The target is a zeta toxin family protein from Enterobacterales.

Target sequence: MDNSLLEPLGLEVKDAVKDILFKHVTDGKTNDLPPDVIFMAGSPAAGKTELLNRLIEQHELTDFVRIDADDFRWWFPYYNEENSVFFQKPASKMVDYIYKQSLKNNFQIIMDSTFSSKGIAEQNFDAAFKAGYTVFLNYVYLDPVTAWEYAQTRRTYRGH

Starting binder sequence: MKIFRFEYESKRKKRIINVFGIAIWSEDDEEEAKEAIEKFFSKFFDDEEDFERFLREFEEFLRQ

Computed backbone of the complex, before any changes:
């Protein structure tokens, strides 16, 4: 596939599969409760996804629709980790669609991939408020004990 | 692991933000954590008084 065709194809595929993806991520999830949205924020090095996985297990948040651009990229034909740059815009538009559809349908939401910019974050907060959601913001600051423990694990590899 | 929690209701009442954070610090990291939290959260409050209350409660949490 010519790489110059990947973004246009991704945008076309996004429109073709968006409702199927929405049905998939909401399958079996409750939407008759007062709705909450949890946004995950923090520095890129903070271990946000690892912490989110632990929070889901500890607090039984499996009924939440998890919106994660990294998962959505695999829904695009021809996507692989080497060509991911050509799918950034299609994946971002898919995230926006799934987020807004989840709000319209009163699903509990976890936004795992937060915000390439402050403007987009404010738009997403405003959309949630307008939809009647309670907004929870988790800011992940990696504590020094946990960072030290992760560093010790890496040091047990051969050669380091 | 300790989680700092702070609940904030905007003057518009439909804007409720419950702030959750994971901040376990050593004495070496306290000021860095405070600066990161100040930078990130400064924009979520209606006025300086609410933001200063948030920061004071966060500083008290860091001392625990």
């Amino acid at each position: 596939m010519d790489n110059s065709l990947l973004e246009p194809l991704g945008l076309e595929v996004k429109d073709a599969v968006k409702d199927i993806l929405f049905k998939h991520v909401t399958d079996g999830k409750t939407n008759d409760l007062p709705p909450d949205v949890i946004f995950m924020a923090g520095s890129p090095a903070a271990g946000k996804t690892e912490l989110l996985n632990r929070l889901i297990e500890q607090h039984e948040l499996t009924d939440f629709v998890r919106i994660d651009a990294d998962d959505f990229r695999w829904w695009f034909p021809y996507y692989n980790e080497e060509n991911s740059v050509f799918f950034q815009k299609p994946a971002s538009k898919m995230v926006d669609y799934i987020y807004k559809q989840s709000l319209k349908n009163n699903f509990q939401i976890i936004m795992d991939s937060t915000f390439s910019s402050k403007g987009i974050a404010e738009q997403n907060f405003d959309a949630a408020f307008k939809a009647g959601y309670t907004v929870f913001l988790n800011y992940v600051y990696l504590d020094p004990v946990t960072a030290w423990e992760y560093a010790q694990t890496r040091r047990t590899y051969r050669g380091h | 692991m300790k989680i700092f929690r702070f609940e904030y209701e905007s003057k518009r009442k439909k804007r409720i933000i419950n702030v959750f954070g994971i901040a376990i610090w050593s004495e070496d990291d306290e000021e860095e954590a405070k600066e990161a939290i100040e930078k990130f959260f400064s924009k979520f409050f209606d006025d300086e008084e609410d933001f200063e209350r948030f920061l004071r409660e966060f500083e008290e949490f860091l001392r625990q």

Nothing here has been tested in an assay; every structure and every effect on binding is a model's prediction.

## Candidate 1

Is predicted binding to the target worse or better with I16->V/D29->F/I37->V?

Result: Better, and this becomes the baseline. In a binder loop, D29 only grazes target Y141, whereas F29 lays its ring against target D143, P144 and V145. The valines, in strand 2 and helix 1, largely retain the old contacts. The binder also shifts, so that its A23 forms a backbone hydrogen bond with target Y141 and its W25 meets target L142 and T146. Broader nonpolar contact may help, but no single swap can take the credit.

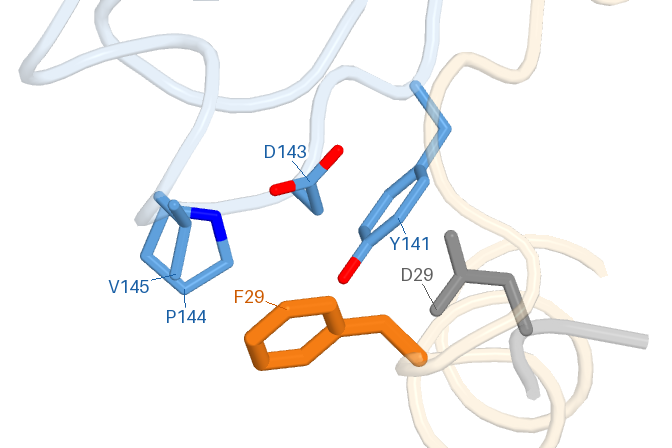
D29->F beside target Y141, D143, P144 and V145, with the old side chain gray, the new one orange and target residues blue. Here and below, any dashes link polar atoms that lie close in one sampled model; a bond that most other predictions lack is treated as absent in the text.

## Candidate 2

Should E32->K/A33->G be considered a gain-of-binding variant?

Result: No, it is predicted to lose binding, and the baseline stays. In the binder's helix, A33 rests against target Y141 and E32 brushes it. The variant cannot be placed reliably, so its contacts are unknown. Glycine removes a methyl group and tends to loosen helices, though the charge reversal could also matter.

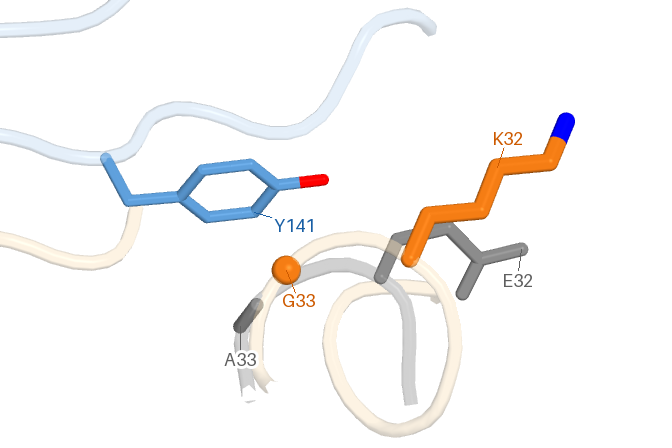
E32->K/A33->G near target Y141, overlaid on the baseline's pose.

## Candidate 3

After A36->W/F40->K, is the binder expected to bind more or less avidly?

Result: Far less avidly, it seems, and both swaps are dropped. On the binder's helix, A36 sits against target Y141, while F40 nestles among target A41, F115, L137 and Y139. No dependable binding position emerges for the variant. Tryptophan may crowd the first site, and lysine would bring a charge into the oily second one.

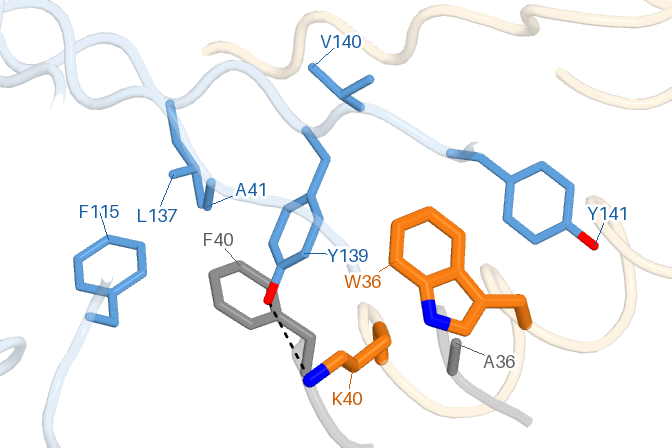
A36->W/F40->K among target A41, F115, L137, Y139 and Y141.

## Candidate 4

Does the model find binding worse or better with I17->V/E32->Y?

Result: Worse, so the baseline is unchanged. Binder I17, in strand 2, leans on target V135, and helix residue E32 lies at the fringe of target Y141. The new arrangement is uncertain. Valine might leave a small gap, or tyrosine might be too bulky, but the two effects cannot be separated.

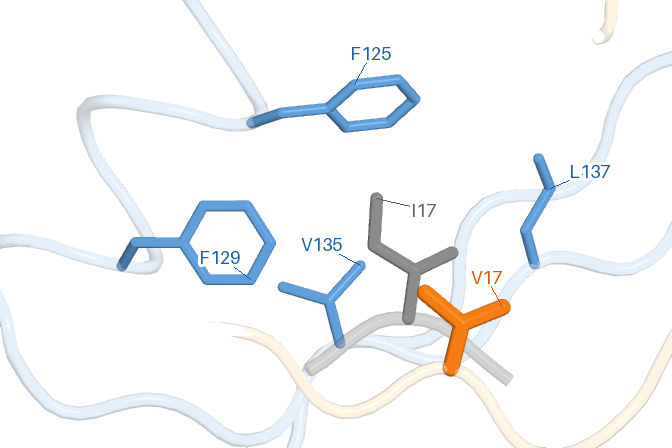
I17->V near target F125, F129, V135 and L137.

## Candidate 5

Does A33->M/A36->L count as a predicted gain-of-binding variant?

Result: No, it is expected to lose a great deal of binding and is set aside. Both binder alanines face target Y141 from the helix. The model cannot dock the variant with confidence, but two much longer side chains could plausibly push the helix away from that ring.

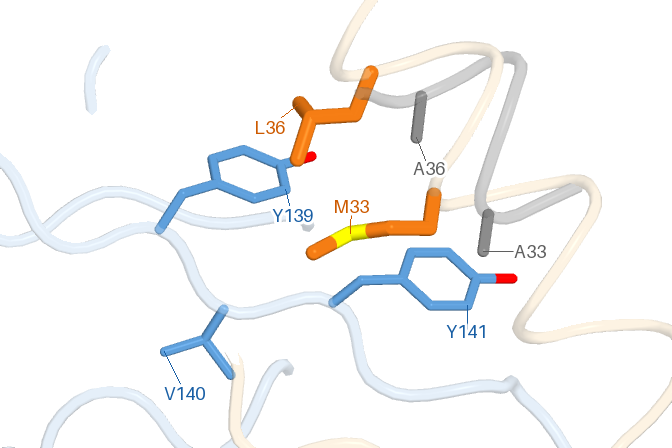
A33->M/A36->L near target Y139, V140 and Y141, superimposed on the baseline's pose.

## Candidate 6

With N18->Y, does the modelled binder hold the target more or less avidly?

Result: Less avidly, it seems, and the baseline stands. Binder N18, in strand 2, makes a backbone hydrogen bond with target V135 and touches target F136. Tyrosine could in principle do both, but the variant's placement is unreliable and the contacts do not explain the loss.

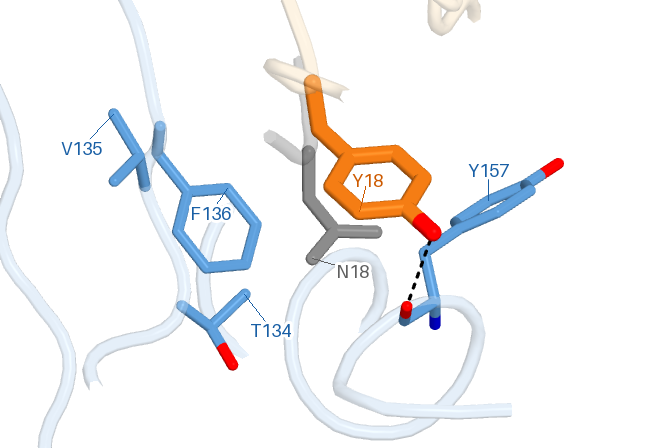
N18->Y beside target T134, V135 and F136.

## Candidate 7

Is computed binding worse or better with S26->P/F40->Y?

Result: Much worse, and neither swap is kept. Binder loop residue S26 skims target D143 and T146, while F40 fills the nonpolar site around target L137 and Y139. With no trustworthy structure, the cause is open: tyrosine may bury a hydroxyl without a partner, or proline may distort the loop.

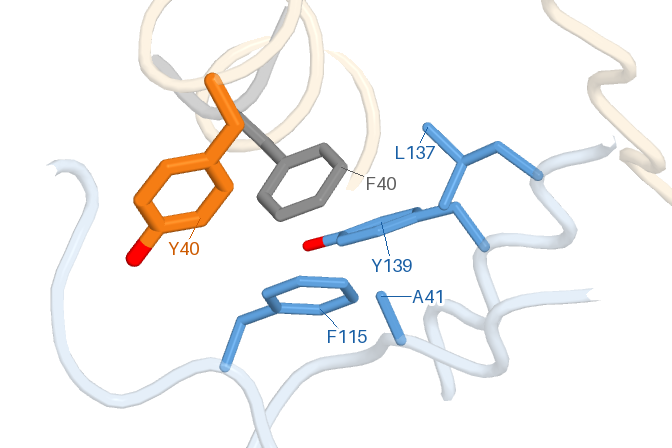
F40->Y among target A41, F115, L137 and Y139, overlaid on the baseline's pose.

## Candidate 8

Should N18->Y/A33->V be considered a gain-of-binding variant?

Result: Yes, it is predicted to gain binding and becomes the baseline. Binder Y18 keeps the asparagine's contacts, reaches target T134 and adds a backbone hydrogen bond with target L137. Binder V33 stays against target Y141. The complex shifts, gaining a salt bridge from binder K11 to target D126 but losing backbone bonds at binder G21 and A23.

Since N18->Y alone fares worse, A33->V makes the difference here, perhaps by seating the helix more snugly. Whether it would help without the tyrosine is untested.

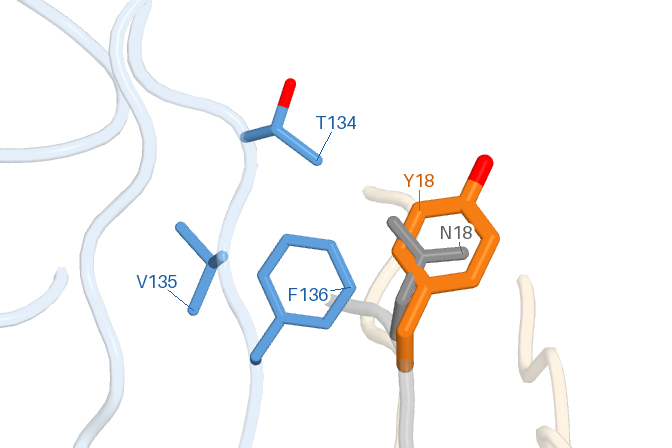
N18->Y alongside target T134, V135 and F136.

## Candidate 9

After Y18->P/A23->G, is the binder expected to bind more or less avidly?

Result: Much less avidly, it seems, so the baseline holds. Both positions lie in binder strand 2, where Y18 pairs with the backbone of target V135 and L137 and A23 has no lasting contact. The variant's position is unresolved. Proline lacks the amide hydrogen used in strand pairing and glycine adds flexibility, so either could undermine the strand.

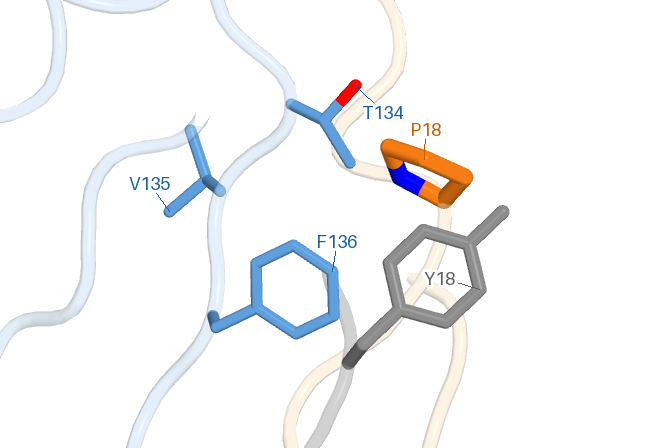
Y18->P near target T134, V135 and F136, laid over the baseline's pose.

## Candidate 10

Is predicted binding worse or better with K11->I/F40->W?

Result: Far worse, and the pair is discarded. Binder loop residue K11 forms salt bridges with target E122 and D126, and F40 touches target A41 and Y139. The variant finds no convincing fit. Isoleucine cannot pair with those acids, and tryptophan may be too large for the phenylalanine's site.

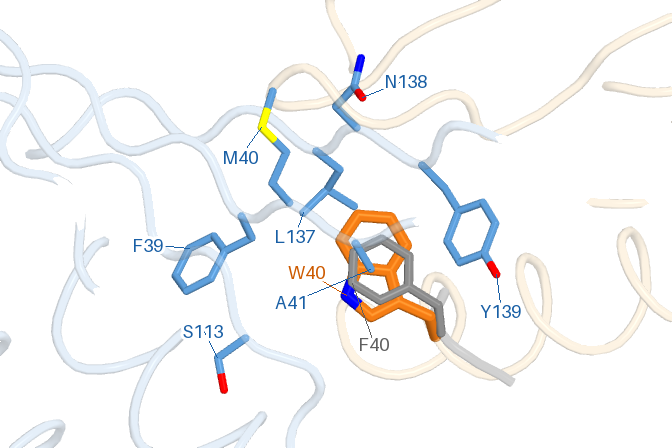
F40->W among target A41, S113, L137 and Y139, overlaid on the baseline's pose.

## Candidate 11

Does the model make S26->N/K43->L a gain-of-binding variant?

Result: Yes, it gains predicted binding, and both swaps enter the baseline. Binder loop position 26 has no persistent contact before or after. In the helix, K43 touches target F115 and hydrogen-bonds to its backbone, whereas L43 lies against target K118. Removing a positive charge near that lysine may help. However, binder M1 also moves from target H59 to E149 and binder I3 meets target T153, so the cause is uncertain.

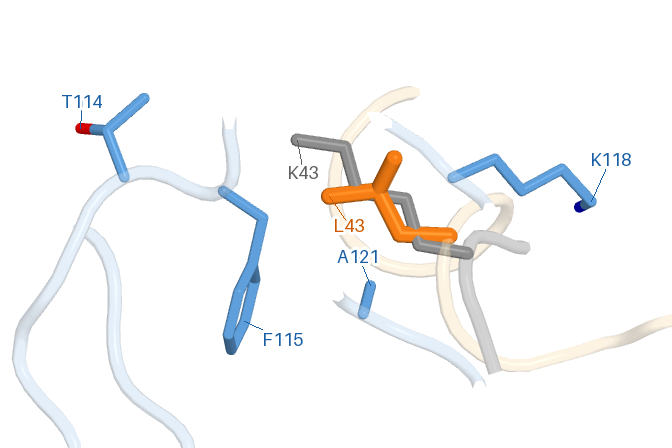
K43->L near target T114, F115, K118 and A121.

## Candidate 12

After G21->V, does the modelled binder bind more or less avidly?

Result: More avidly, it seems, giving a new baseline. In binder strand 2, G21 only brushes target N138 and T146, while V21 presses against target Y139. The binder shifts: its F20 and I22 gain backbone hydrogen bonds with target Y139, its I22 meets target L55, and the recent contacts of its M1 and I3 disappear. Valine favors strands much more than glycine does, so this lone swap probably steadies the pairing while adding nonpolar contact.

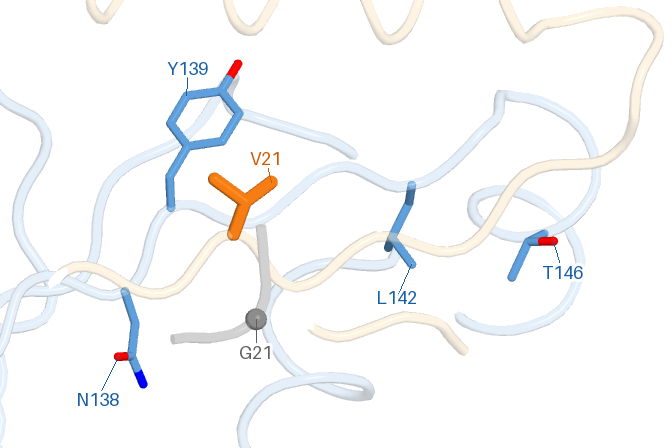
G21->V beside target N138, Y139, L142 and T146.

## Candidate 13

Is binding expected to be worse or better with A36->I/F40->M?

Result: Much worse, and the baseline remains. Binder A36 touches target Y141 and lies close enough to target Y139 for a backbone hydrogen bond, with F40 in its nonpolar site one helical turn along. The variant cannot be positioned with any certainty. Both replacements are hydrophobic, which suggests that size and shape matter here as well as oiliness.

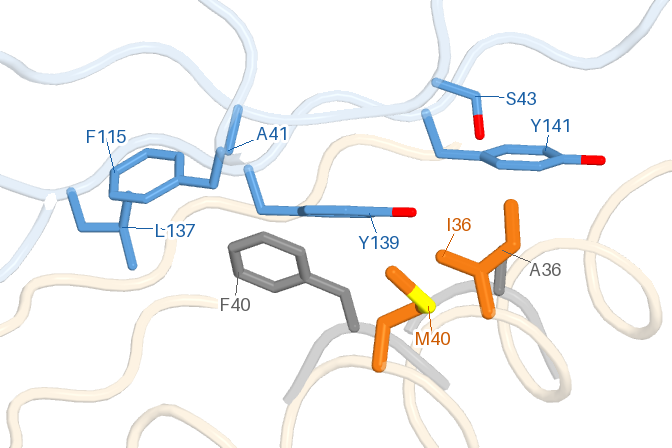
A36->I/F40->M near target A41, F115, L137, Y139 and Y141, superimposed on the baseline's pose.

## Candidate 14

Should R12->H/F20->Q be considered a gain-of-binding variant?

Result: No, predicted binding is about neutral, and the baseline is retained. Binder loop position 12 stays clear of the target. In strand 2, Q20 gives up the phenylalanine's contact with target F136 and hydrogen-bonds to target N138, preserving the backbone pairing. Binder K13 also gains a salt bridge with target E122. The polar gains may roughly offset the lost ring.

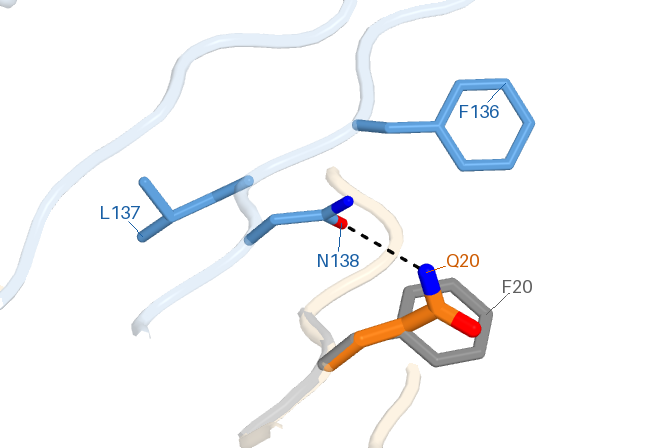
F20->Q beside target F136, L137 and N138.

## Candidate 15

With I22->W, is the binder predicted to bind more or less avidly?

Result: Less avidly, it seems, so I22 stays. This binder strand residue touches target L55 and N138 and pairs with the backbone of target Y139 and Y141. Tryptophan keeps all that, reaches target L51 and V140, and hydrogen-bonds to target N138. Elsewhere, binder R15 loses its salt bridge with target D126. The large ring may unsettle the wider fit, but the local contacts alone do not explain the decline.

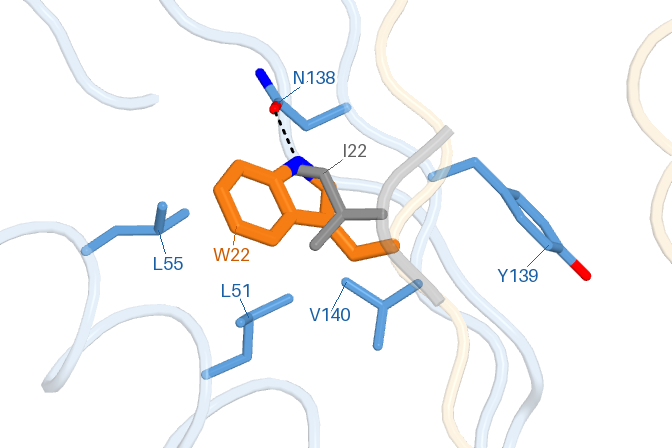
I22->W among target L51, L55, N138, Y139 and V140.

## Candidate 16

Is computed binding worse or better with D46->Q?

Result: Neither; it is essentially unchanged, and the swap is not adopted. Binder loop residue D46 forms a salt bridge with target K118 but also sits near the like-charged target E122. Neutral Q46 merely grazes that glutamate. Losing an attraction and a repulsion together probably evens out.

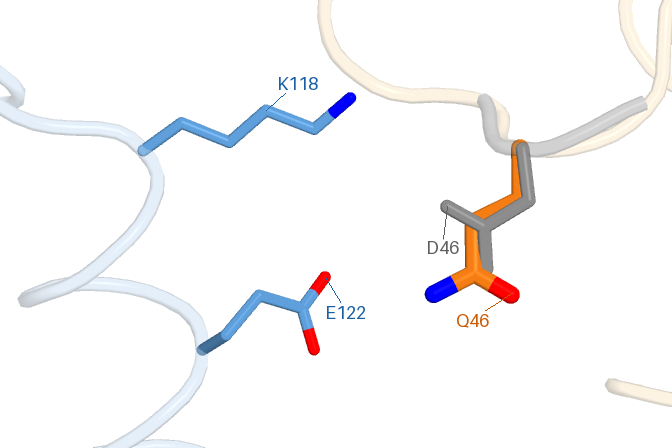
D46->Q near target K118 and E122.

## Candidate 17

Does R15->Q/F29->G count as a gain-of-binding variant?

Result: No, modelled binding is roughly neutral, and the baseline carries on. In binder strand 2, Q15 keeps the arginine's contact with target F129 but loses its salt bridge with target D126. In the loop, G29 gives up the contacts with target D143, P144 and V145, and binder I22 also leaves target L55. These losses cost surprisingly little, suggesting that they are dispensable in this design.

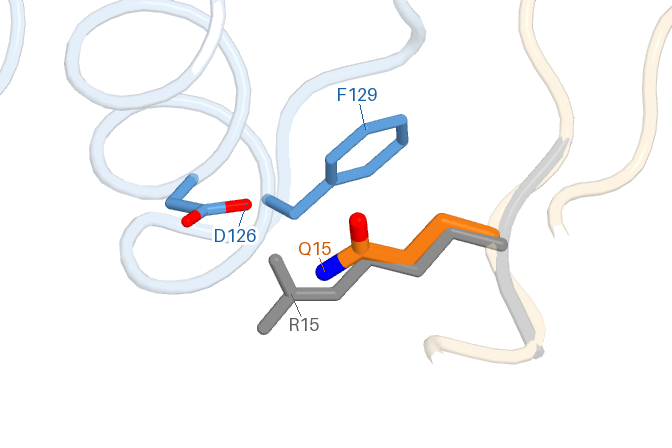
R15->Q beside target D126 and F129.

## Candidate 18

After F20->Q/E32->D, is the binder expected to bind more or less avidly?

Result: More avidly, it seems, and this becomes the baseline. Binder Q20 again trades ring contacts for a hydrogen bond with target N138. In the helix, D32 only skims target Y141, as E32 does, and binder R15 gains a salt bridge with target E122. Because F20->Q is neutral alongside R12->H, its partner swap appears to matter, though the contacts at position 32 do not show why.

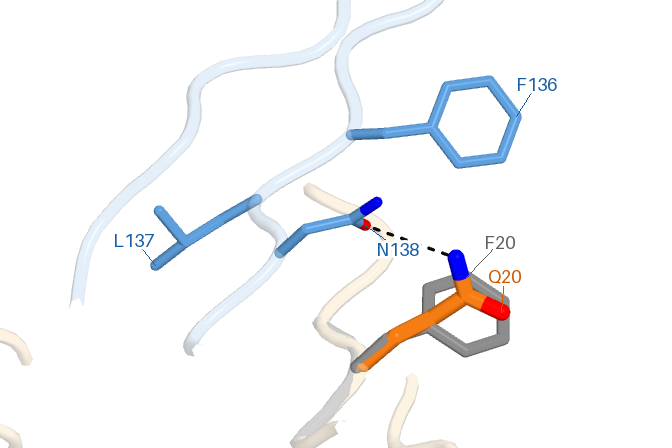
F20->Q next to target F136, L137 and N138.

## Candidate 19

Is predicted binding worse or better with Y18->V/F29->H?

Result: Far worse, and both swaps are left behind. Binder V18 keeps the strand pairing and the contact with target F136 but no longer reaches target T134. In the loop, H29 only brushes target D143 and P144. Binder R15 loses its salt bridges and binder W25 leaves target Y141, although binder K13 now touches target D126. The earlier tolerance of F29->G casts suspicion on Y18->V, without isolating it.

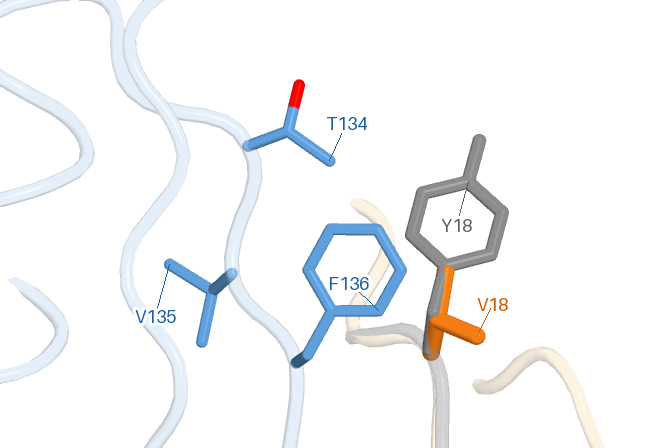
Y18->V beside target T134, V135 and F136.

## What the target wants

Candidate 18 is the best design overall, with a confidently modelled interface and far better predicted binding than the start. It carries I16->V/N18->Y/F20->Q/G21->V/S26->N/D29->F/E32->D/A33->V/I37->V/K43->L.

Final binder sequence: MKIFRFEYESKRKKRVIYVQVIAIWNEDFEEDVKEAVEKFFSLFFDDEEDFERFLREFEEFLRQ

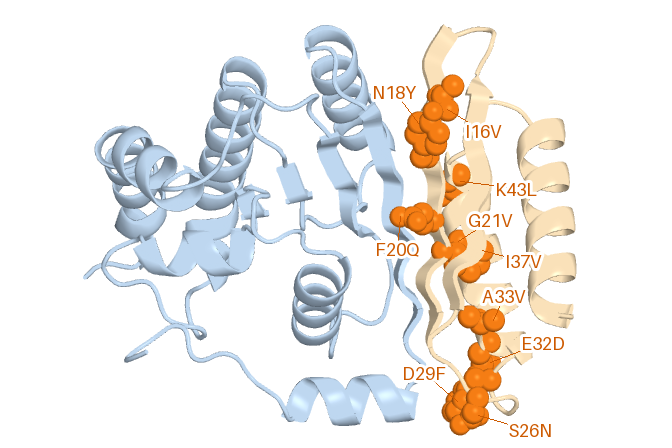
The whole final complex, with the target pale blue, the binder pale orange and side chains that differ from the start as orange spheres.

The predictions favor a binder that pairs its strand with the target's backbone from V135 to D143, through binder positions 18, 20, 22 and 24. Strand-forming side chains suit this stretch: isoleucine at 17 against target F125 and F129, valine at 21 against target Y139, and isoleucine rather than tryptophan at 22. Tyrosine at 18 works in company with V33, and position 20 accepts either phenylalanine or a glutamine that bonds to target N138.

They also favor a closely fitting, nonpolar helix face. Binder V33 and A36 meet target Y141, while binder V37, F40, F41 and F44 together cover target F115, F125, L137 and Y139. Every candidate that enlarges A36 or replaces F40 has much poorer predicted binding, although each carries a second swap.

At the rim, the favored designs place positive residues near target E122 and D126 and a leucine near target K118, while binder positions 15, 29 and 46 appear more forgiving. The predictions argue against proline or glycine in the pairing strand, bulky side chains facing target Y141, and added polarity at binder position 40.